# Design review: a nanobody against a DUF5615 domain-containing protein

The target is a DUF5615 domain-containing protein from Phyllobacteriaceae, and the binder is a nanobody; residues are numbered sequentially along each chain.

Target sequence: MRYLVDECLGHSIVRNLREAGHDVKWVGESSGGIPDEMVLAWSVDENRILLTQDFDFGELIFGRGYHAIGVVIIQIADFSGSWEEIAAATMKRLADLQQGFAGHLTVFGRDRVKSRSLPAL

Starting binder, the first parent sequence: QVQLQESGGGLVQAGGSLRLSCAASGSTSSIIASGWYRQAPGKEREFVAAIMRSGLTLYADSVKGRFTISRDNAKNTVYLQMNSLKPEDTAVYYCAVLADLGRWYMYWGQGTQVTVSS

A model of the two together, with the target as the first chain:
Amino acid sequence: MRYLVDECLGHSIVRNLREAGHDVKWVGESSGGIPDEMVLAWSVDENRILLTQDFDFGELIFGRGYHAIGVVIIQIADFSGSWEEIAAATMKRLADLQQGFAGHLTVFGRDRVKSRSLPAL
Amino acid sequence: QVQLQESGGGLVQAGGSLRLSCAASGSTSSIIASGWYRQAPGKEREFVAAIMRSGLTLYADSVKGRFTISRDNAKNTVYLQMNSLKPEDTAVYYCAVLADLGRWYMYWGQGTQVTVSS
């Protein structure tokens, strides 16, 4: 998969995604904040699924009509353990769900998933 | 490093037009996205338009059909053509660029005032 990972997702998730052979860019490799509109536009321009914890991306898409390839909101608070354990559990969920990411806003936690089709381009 | 110089703001009657310019200098080959934000008095800064390295454009709903973002790569300059201006478009307009300099950097211009009179 081709991913853009938002700043709020930890370094461990980025590392595990790269080790699994995904093409990953990470907003956390920035020297300052990047506005959400620019993050979203960047994901579209590079044909990347956006991974984030931030529900504000839902407002950008459904409330303000911005485009996305696919957006995944990960409810990290649903997971427990060390950062490494959270990353491993998240990676298992991503692998199980990833075929449904394109064209959707997907919200998942430890035990649940909800998916909503993105507006047509 | 990237430096931005905005120009083209001013006072205009409703229904009129302005063109904003943002000239970039320094490490301009590192720019992967350019855009415009605006901030009206007492309001939060809001997105207006962006143009990506590939040429993909993105617009806020409030400006679609009225504003056009474009780029002249030879001059390292991004333009915002603003047509059918409304009093609600009155704001300070900020140029913004996203650059890849080994890390991701967001650069902002100083802002240019646009005032649309009724």

Every structure and binding outcome described here is a computational prediction, not a laboratory measurement.

## Leu56→Tyr with Arg103→Phe

With Leu56→Tyr and Arg103→Phe in place, predicted binding rises. In the parent sequence, Leu56 in CDR2 packs against target Val44. Tyr56 keeps that contact and adds target Ala41, while the binder's Leu58 gives up its own contact with Ala41. In CDR3, Arg103 lies against target Glu29, and its side chain hydrogen-bonds to the backbone of target Ser30. Phe103 loses that bond but packs on both Glu29 and Ser30. Broader aromatic contact may account for the gain, though the two edits arrive together and neither can be credited alone. Both are carried forward.

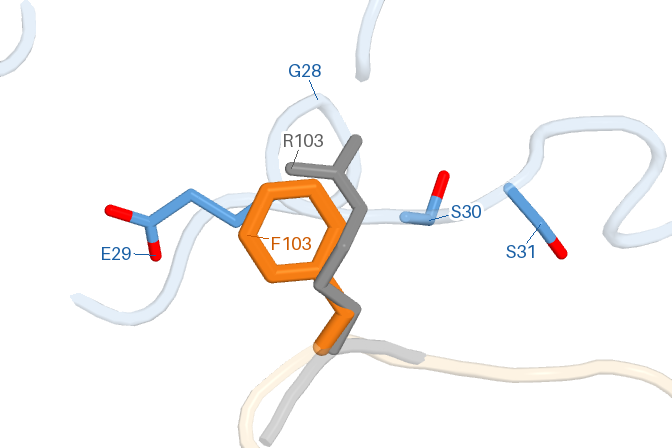
Close-up of Arg103→Phe, with the old side chain in gray, the new one in orange and target residues Gly28, Glu29, Ser30 and Ser31 in blue. In every panel, a dashed line is a polar contact in that particular model; the text follows the consensus of the predictions, so the two can differ.

## Tyr56→Phe

The Tyr56→Phe change hurts predicted binding badly. Tyr56 packs on target Ala41 and Val44 from CDR2. Phe56 differs only by the missing hydroxyl, yet the model can no longer place the mutant on the target with confidence, so there are no new contacts to read. The loss suggests that the polar hydroxyl matters here, but the parent's contacts at this position are packing only and do not explain so large a drop. Tyr56 stays.

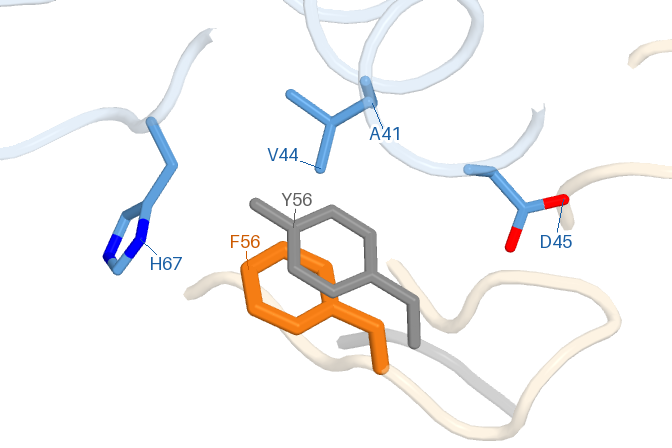
Close-up of Tyr56→Phe, with target residues Ala41, Val44, Asp45 and His67.

## Met106→Gln

Predicted binding strength for the Met106→Gln mutant seems far lower than for the parent sequence. Met106, in CDR3, packs on target Pro35 and Met38. With Gln106, no reliable placement on the target emerges. A likely reason is polarity: glutamine brings an amide to a spot where methionine meets two nonpolar side chains, and nothing in the parent's contacts there suggests a polar partner for it. Met106 stays.

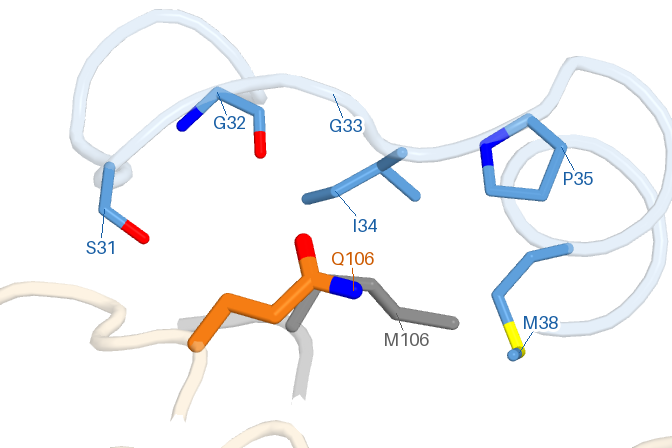
Close-up of Met106→Gln, with target residues Ser31, Gly32, Gly33, Ile34, Pro35 and Met38.

## Met52→Lys

Looking at Met52→Lys, the predicted binding verdict is strongly unfavorable. Met52 sits in CDR2 and packs on target Ala41 and Asp45. A lysine might be expected to welcome the acidic Asp45, but the model finds no trustworthy binding pose for the mutant. The probable lesson is that a charged side chain is a poor replacement for a nonpolar one beside Ala41, and that opposite charge at Asp45 does not make up for it. Met52 stays.

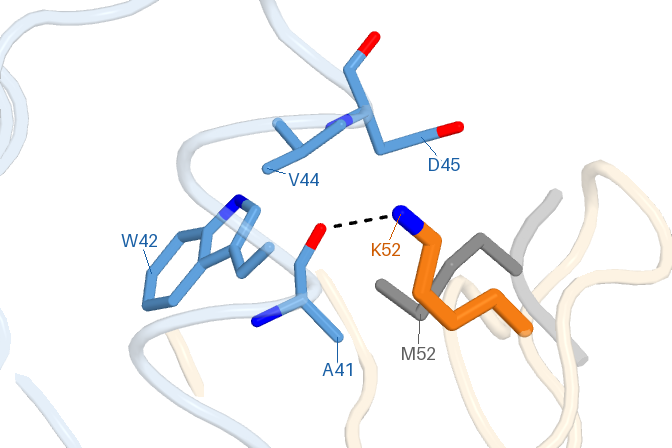
Close-up of Met52→Lys, with target residues Ala41, Trp42, Val44 and Asp45.

## Ile32→Phe with Ala33→Trp

Scored together: Ile32→Phe and Ala33→Trp. The predicted verdict is a large loss. Both residues belong to CDR1. In the parent sequence, Ile32 packs on target Trp42 and the small Ala33 touches target Met38. Once both are replaced by large aromatics, the predicted complex loses its confident arrangement. The added bulk may be more than this part of the interface can hold, but the pair does not show which residue is responsible. Ile32 and Ala33 both stay.

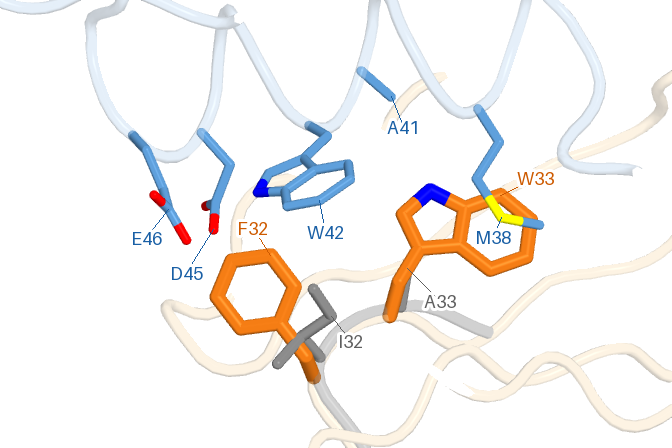
Close-up of Ile32→Phe and Ala33→Trp, with target residues Met38, Ala41, Trp42, Asp45 and Glu46.

## Leu98→Phe with Tyr105→Lys

All told, the mutant carrying Leu98→Phe and Tyr105→Lys is predicted to bind the target more weakly. Both positions are in CDR3. Leu98 packs on target Ile34, Met38 and Trp42; Phe98 keeps Ile34 and Trp42 but loses Met38. Tyr105 packs on target Ser31, where Lys105 makes only marginal contact.

Elsewhere, the binder's Ala50 gains target Met38 and Met106 gains target Ile34. Against that, Phe103 loses Glu29 and Ser30, and Trp108 loses Pro35. The weaker result fits this net loss of packing, but the two edits cannot be separated. The parent sequence is unchanged.

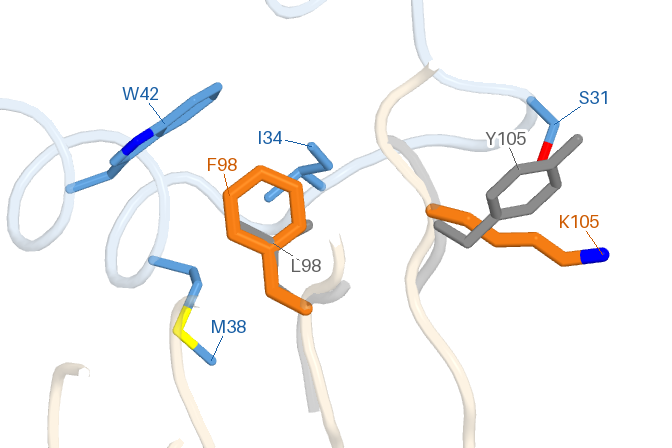
Close-up of Leu98→Phe and Tyr105→Lys, with target residues Ser31, Ile34, Met38 and Trp42.

## Ala50→Ile

With Ala50→Ile in place, predicted binding rises. Ala50, in CDR2, comes only faintly into contact with target Met38. Ile50 packs on Met38 and also on target Glu37. The binder's Met106 gains as well, packing on target Ile34 and making a hydrogen bond from its backbone to target Ser31. The larger nonpolar side chain probably helps by covering more of the nonpolar Met38. Ile50 is carried forward.

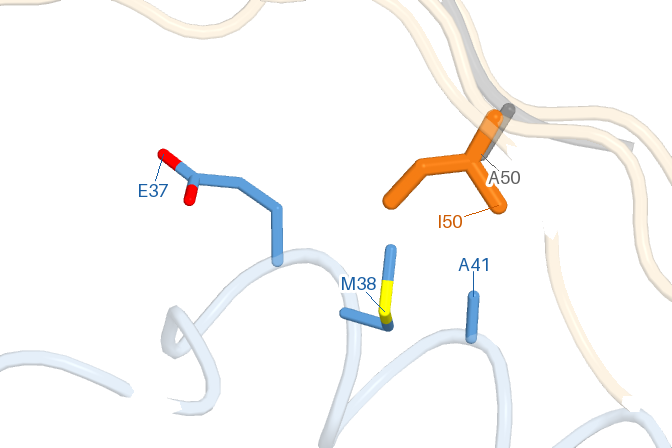
Close-up of Ala50→Ile, with target residues Glu37, Met38 and Ala41.

## Trp104→Tyr

The Trp104→Tyr change helps predicted binding. Trp104, in CDR3, packs on target Lys25, Glu29, Ser30 and Trp42. Its side chain hydrogen-bonds to the backbone of target Trp26, and its backbone pairs with the backbones of Glu29 and Ser31. Tyr104 keeps the backbone pairing and the packing on Ser30 and Trp42, but loses the packing on Lys25 and Glu29 and the bond to Trp26. The contact list therefore shrinks while the prediction improves, and the contacts do not explain why. Tyr104 is carried forward.

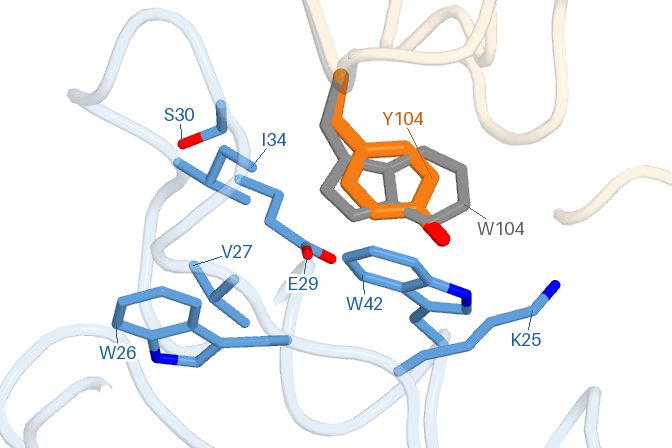
Close-up of Trp104→Tyr, with target residues Lys25, Trp26, Val27, Glu29, Ser30, Ile34 and Trp42.

## Ile50→Val

Predicted binding strength for the Ile50→Val mutant seems about level with that of the parent sequence. Ile50 packs on target Glu37 and Met38. The shorter Val50 loses Glu37 and makes only slight contact with Met38 and Ala41. Valine remains nonpolar and branched, which may be why the lost contact costs so little. The parent sequence keeps Ile50.

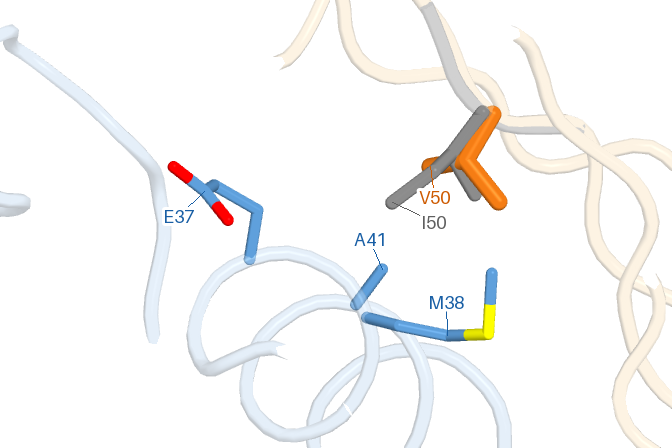
Close-up of Ile50→Val, with target residues Glu37, Met38 and Ala41.

## Arg53→Lys

Looking at Arg53→Lys, the predicted binding verdict is neutral, with the mutant about equal to the parent sequence. Arg53, in CDR2, lies at the margin of the interface, grazing target Asp45, and Lys53 does the same. Both side chains carry a positive charge near an acidic residue, so a similar outcome is unsurprising. The parent sequence keeps Arg53.

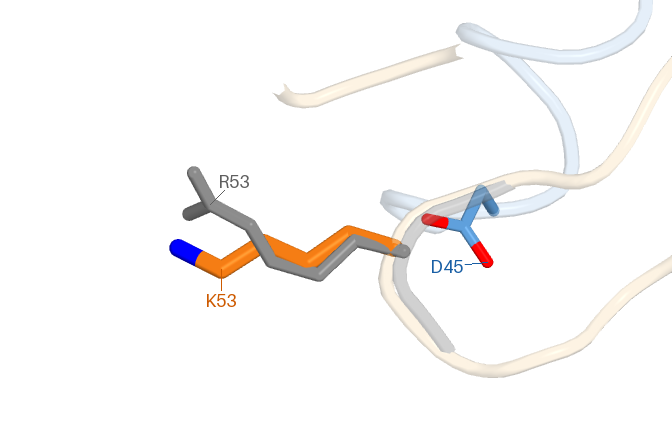
Close-up of Arg53→Lys, with target residue Asp45.

## Tyr104→Gln

Scored next: Tyr104→Gln. The predicted verdict is a loss. Gln104 retains every contact listed for Tyr104: backbone pairing with target Glu29 and Ser31, and packing on Ser30 and Trp42. Around it, the binder's Asp100 forms a salt bridge with target Lys25 and Phe103 gains Ser31, while Tyr105 loses Ser31. The likely difference is aromaticity, since glutamine has no ring to set against Trp42. Tyr104 stays.

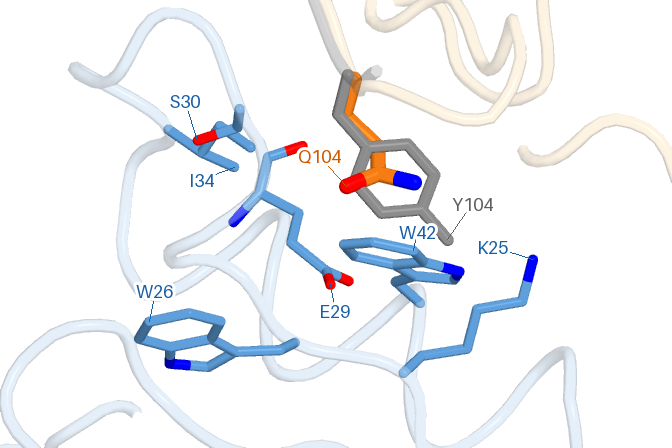
Close-up of Tyr104→Gln, with target residues Lys25, Trp26, Glu29, Ser30, Ile34 and Trp42.

## Ile32→Trp

All told, the Ile32→Trp mutant is predicted to bind the target more weakly. Ile32 packs on target Trp42 from CDR1. Trp32 keeps that contact, and adds both packing and a hydrogen bond with target Glu46. On paper the position gains, so the listed contacts do not explain the loss. They do show that extra contacts at one residue need not improve the whole. Ile32 stays.

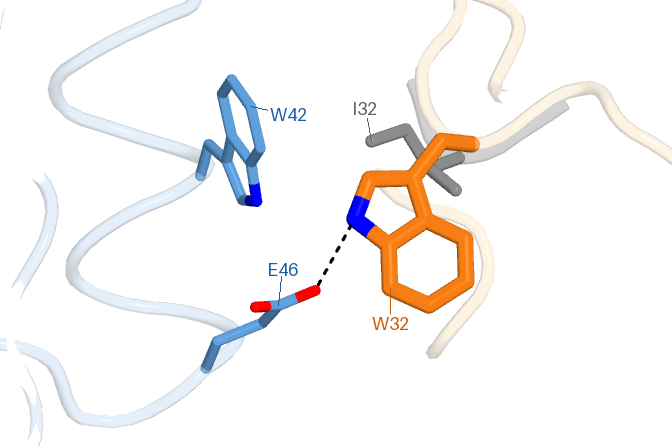
Close-up of Ile32→Trp, with target residues Trp42 and Glu46.

## Ile32→Asp

With Ile32→Asp in place, predicted binding falls. The packing of Ile32 on target Trp42 disappears, and Asp32 holds no lasting contact with the target. A small, negatively charged side chain is a poor substitute for a nonpolar one against a large aromatic ring, which probably accounts for the loss. Ile32 stays.

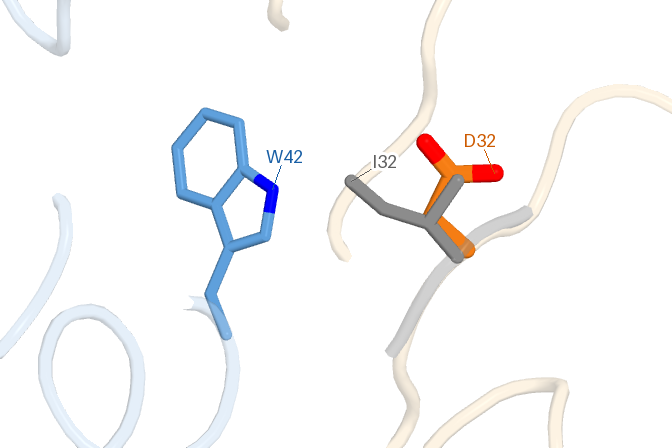
Close-up of Ile32→Asp, with target residue Trp42.

## Ile32→Ala with Leu98→Asp

The combined Ile32→Ala and Leu98→Asp change hurts predicted binding severely. In the parent sequence, Ile32 packs on target Trp42, and Leu98 reaches target Ile34, Met38 and Trp42. With both edits, the model offers no dependable pose. One edit trims a nonpolar side chain and the other puts a negative charge among nonpolar neighbors, so a loss is plausible from either, and their shares cannot be told apart. Ile32 and Leu98 stay.

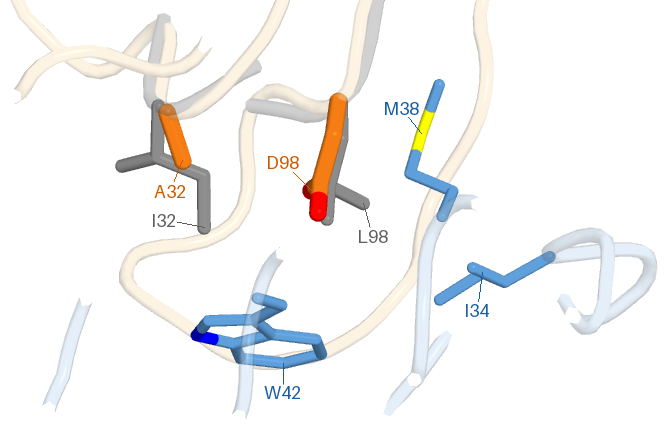
Close-up of Ile32→Ala and Leu98→Asp, with the mutant laid onto the earlier design's pose and target residues Ile34, Met38 and Trp42.

## Met52→Ile

Predicted binding strength for the Met52→Ile mutant seems roughly level with that of the parent sequence. Met52 packs on target Ala41, Trp42 and Asp45; Ile52 trades Trp42 for Val44 and keeps the other two.

The surroundings shift too. Ile32 gains target Asp45, Ile50 gains Ala41, and the backbone of Arg53 hydrogen-bonds to Asp45. In exchange, Ala33 loses Met38, Ser54 loses its hydrogen bond to Asp45, and Tyr56 loses Ala41. One nonpolar side chain replaces another, and the gains and losses appear to balance. The parent sequence keeps Met52.

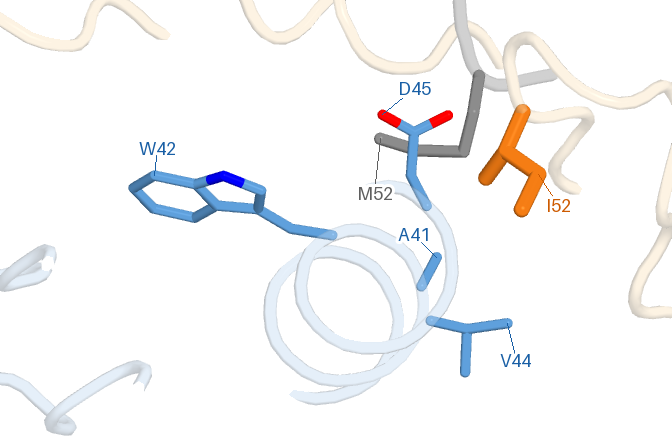
Close-up of Met52→Ile, with target residues Ala41, Trp42, Val44 and Asp45.

## Tyr56→Val

Looking at Tyr56→Val, the predicted binding verdict is unfavorable. Tyr56 packs on target Ala41 and Val44, whereas Val56 loses both and only skims Asp45. Valine is smaller than tyrosine and, like the phenylalanine tried here earlier, lacks the hydroxyl, so the loss is consistent with a role for that group. Tyr56 stays.

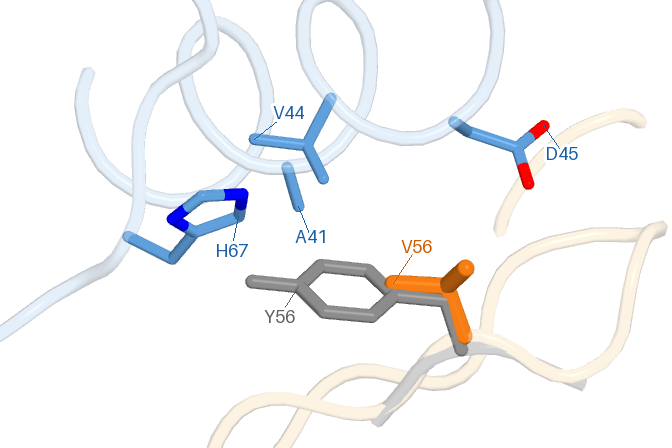
Close-up of Tyr56→Val, with target residues Ala41, Val44, Asp45 and His67.

## The final design

The overall best is the starting nanobody with Leu56→Tyr, Arg103→Phe, Ala50→Ile and Trp104→Tyr. It is predicted to bind far better than the start, and its modelled interface is confident.

Final binder sequence: QVQLQESGGGLVQAGGSLRLSCAASGSTSSIIASGWYRQAPGKEREFVAIIMRSGYTLYADSVKGRFTISRDNAKNTVYLQMNSLKPEDTAVYYCAVLADLGFYYMYWGQGTQVTVSS

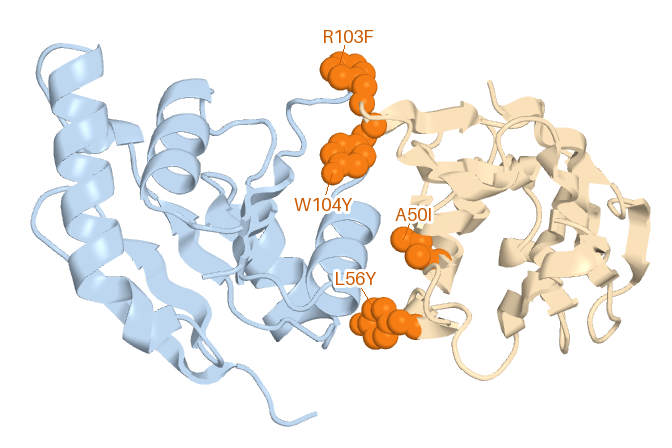
The whole final complex, with the target in pale blue, the binder in pale orange and the side chains that differ from the start as orange spheres.

## What this target wants from a binder

The predictions favor a nonpolar core set against target Ile34, Pro35, Met38, Ala41 and Trp42. Position 106 favors methionine over glutamine. Position 52 accepts methionine or isoleucine but not lysine, despite the nearby Asp45. Position 50 favors isoleucine over alanine, with valine about as good. Position 32 favors isoleucine: tryptophan and aspartate each do worse there, even though tryptophan adds contacts. Leucine is the safest choice at 98, but its alternatives were tried only alongside other edits.

Two positions favor tyrosine. At 56, both phenylalanine and valine lose ground, which points toward the hydroxyl. At 104, tyrosine outperforms both tryptophan and glutamine, so an aromatic ring seems useful, but a larger one is not better. Phenylalanine at 103 belongs to a successful pair, so its own contribution is unproven, as is the value of tyrosine at 105. Position 53, at the margin, tolerates either arginine or lysine.

What the predictions advise against is placing charged or strongly polar side chains in the nonpolar core, or enlarging CDR1 at 32 and 33 together. They also caution against judging an edit by its contact count: Trp104→Tyr loses contacts and improves, while Ile32→Trp gains them and declines.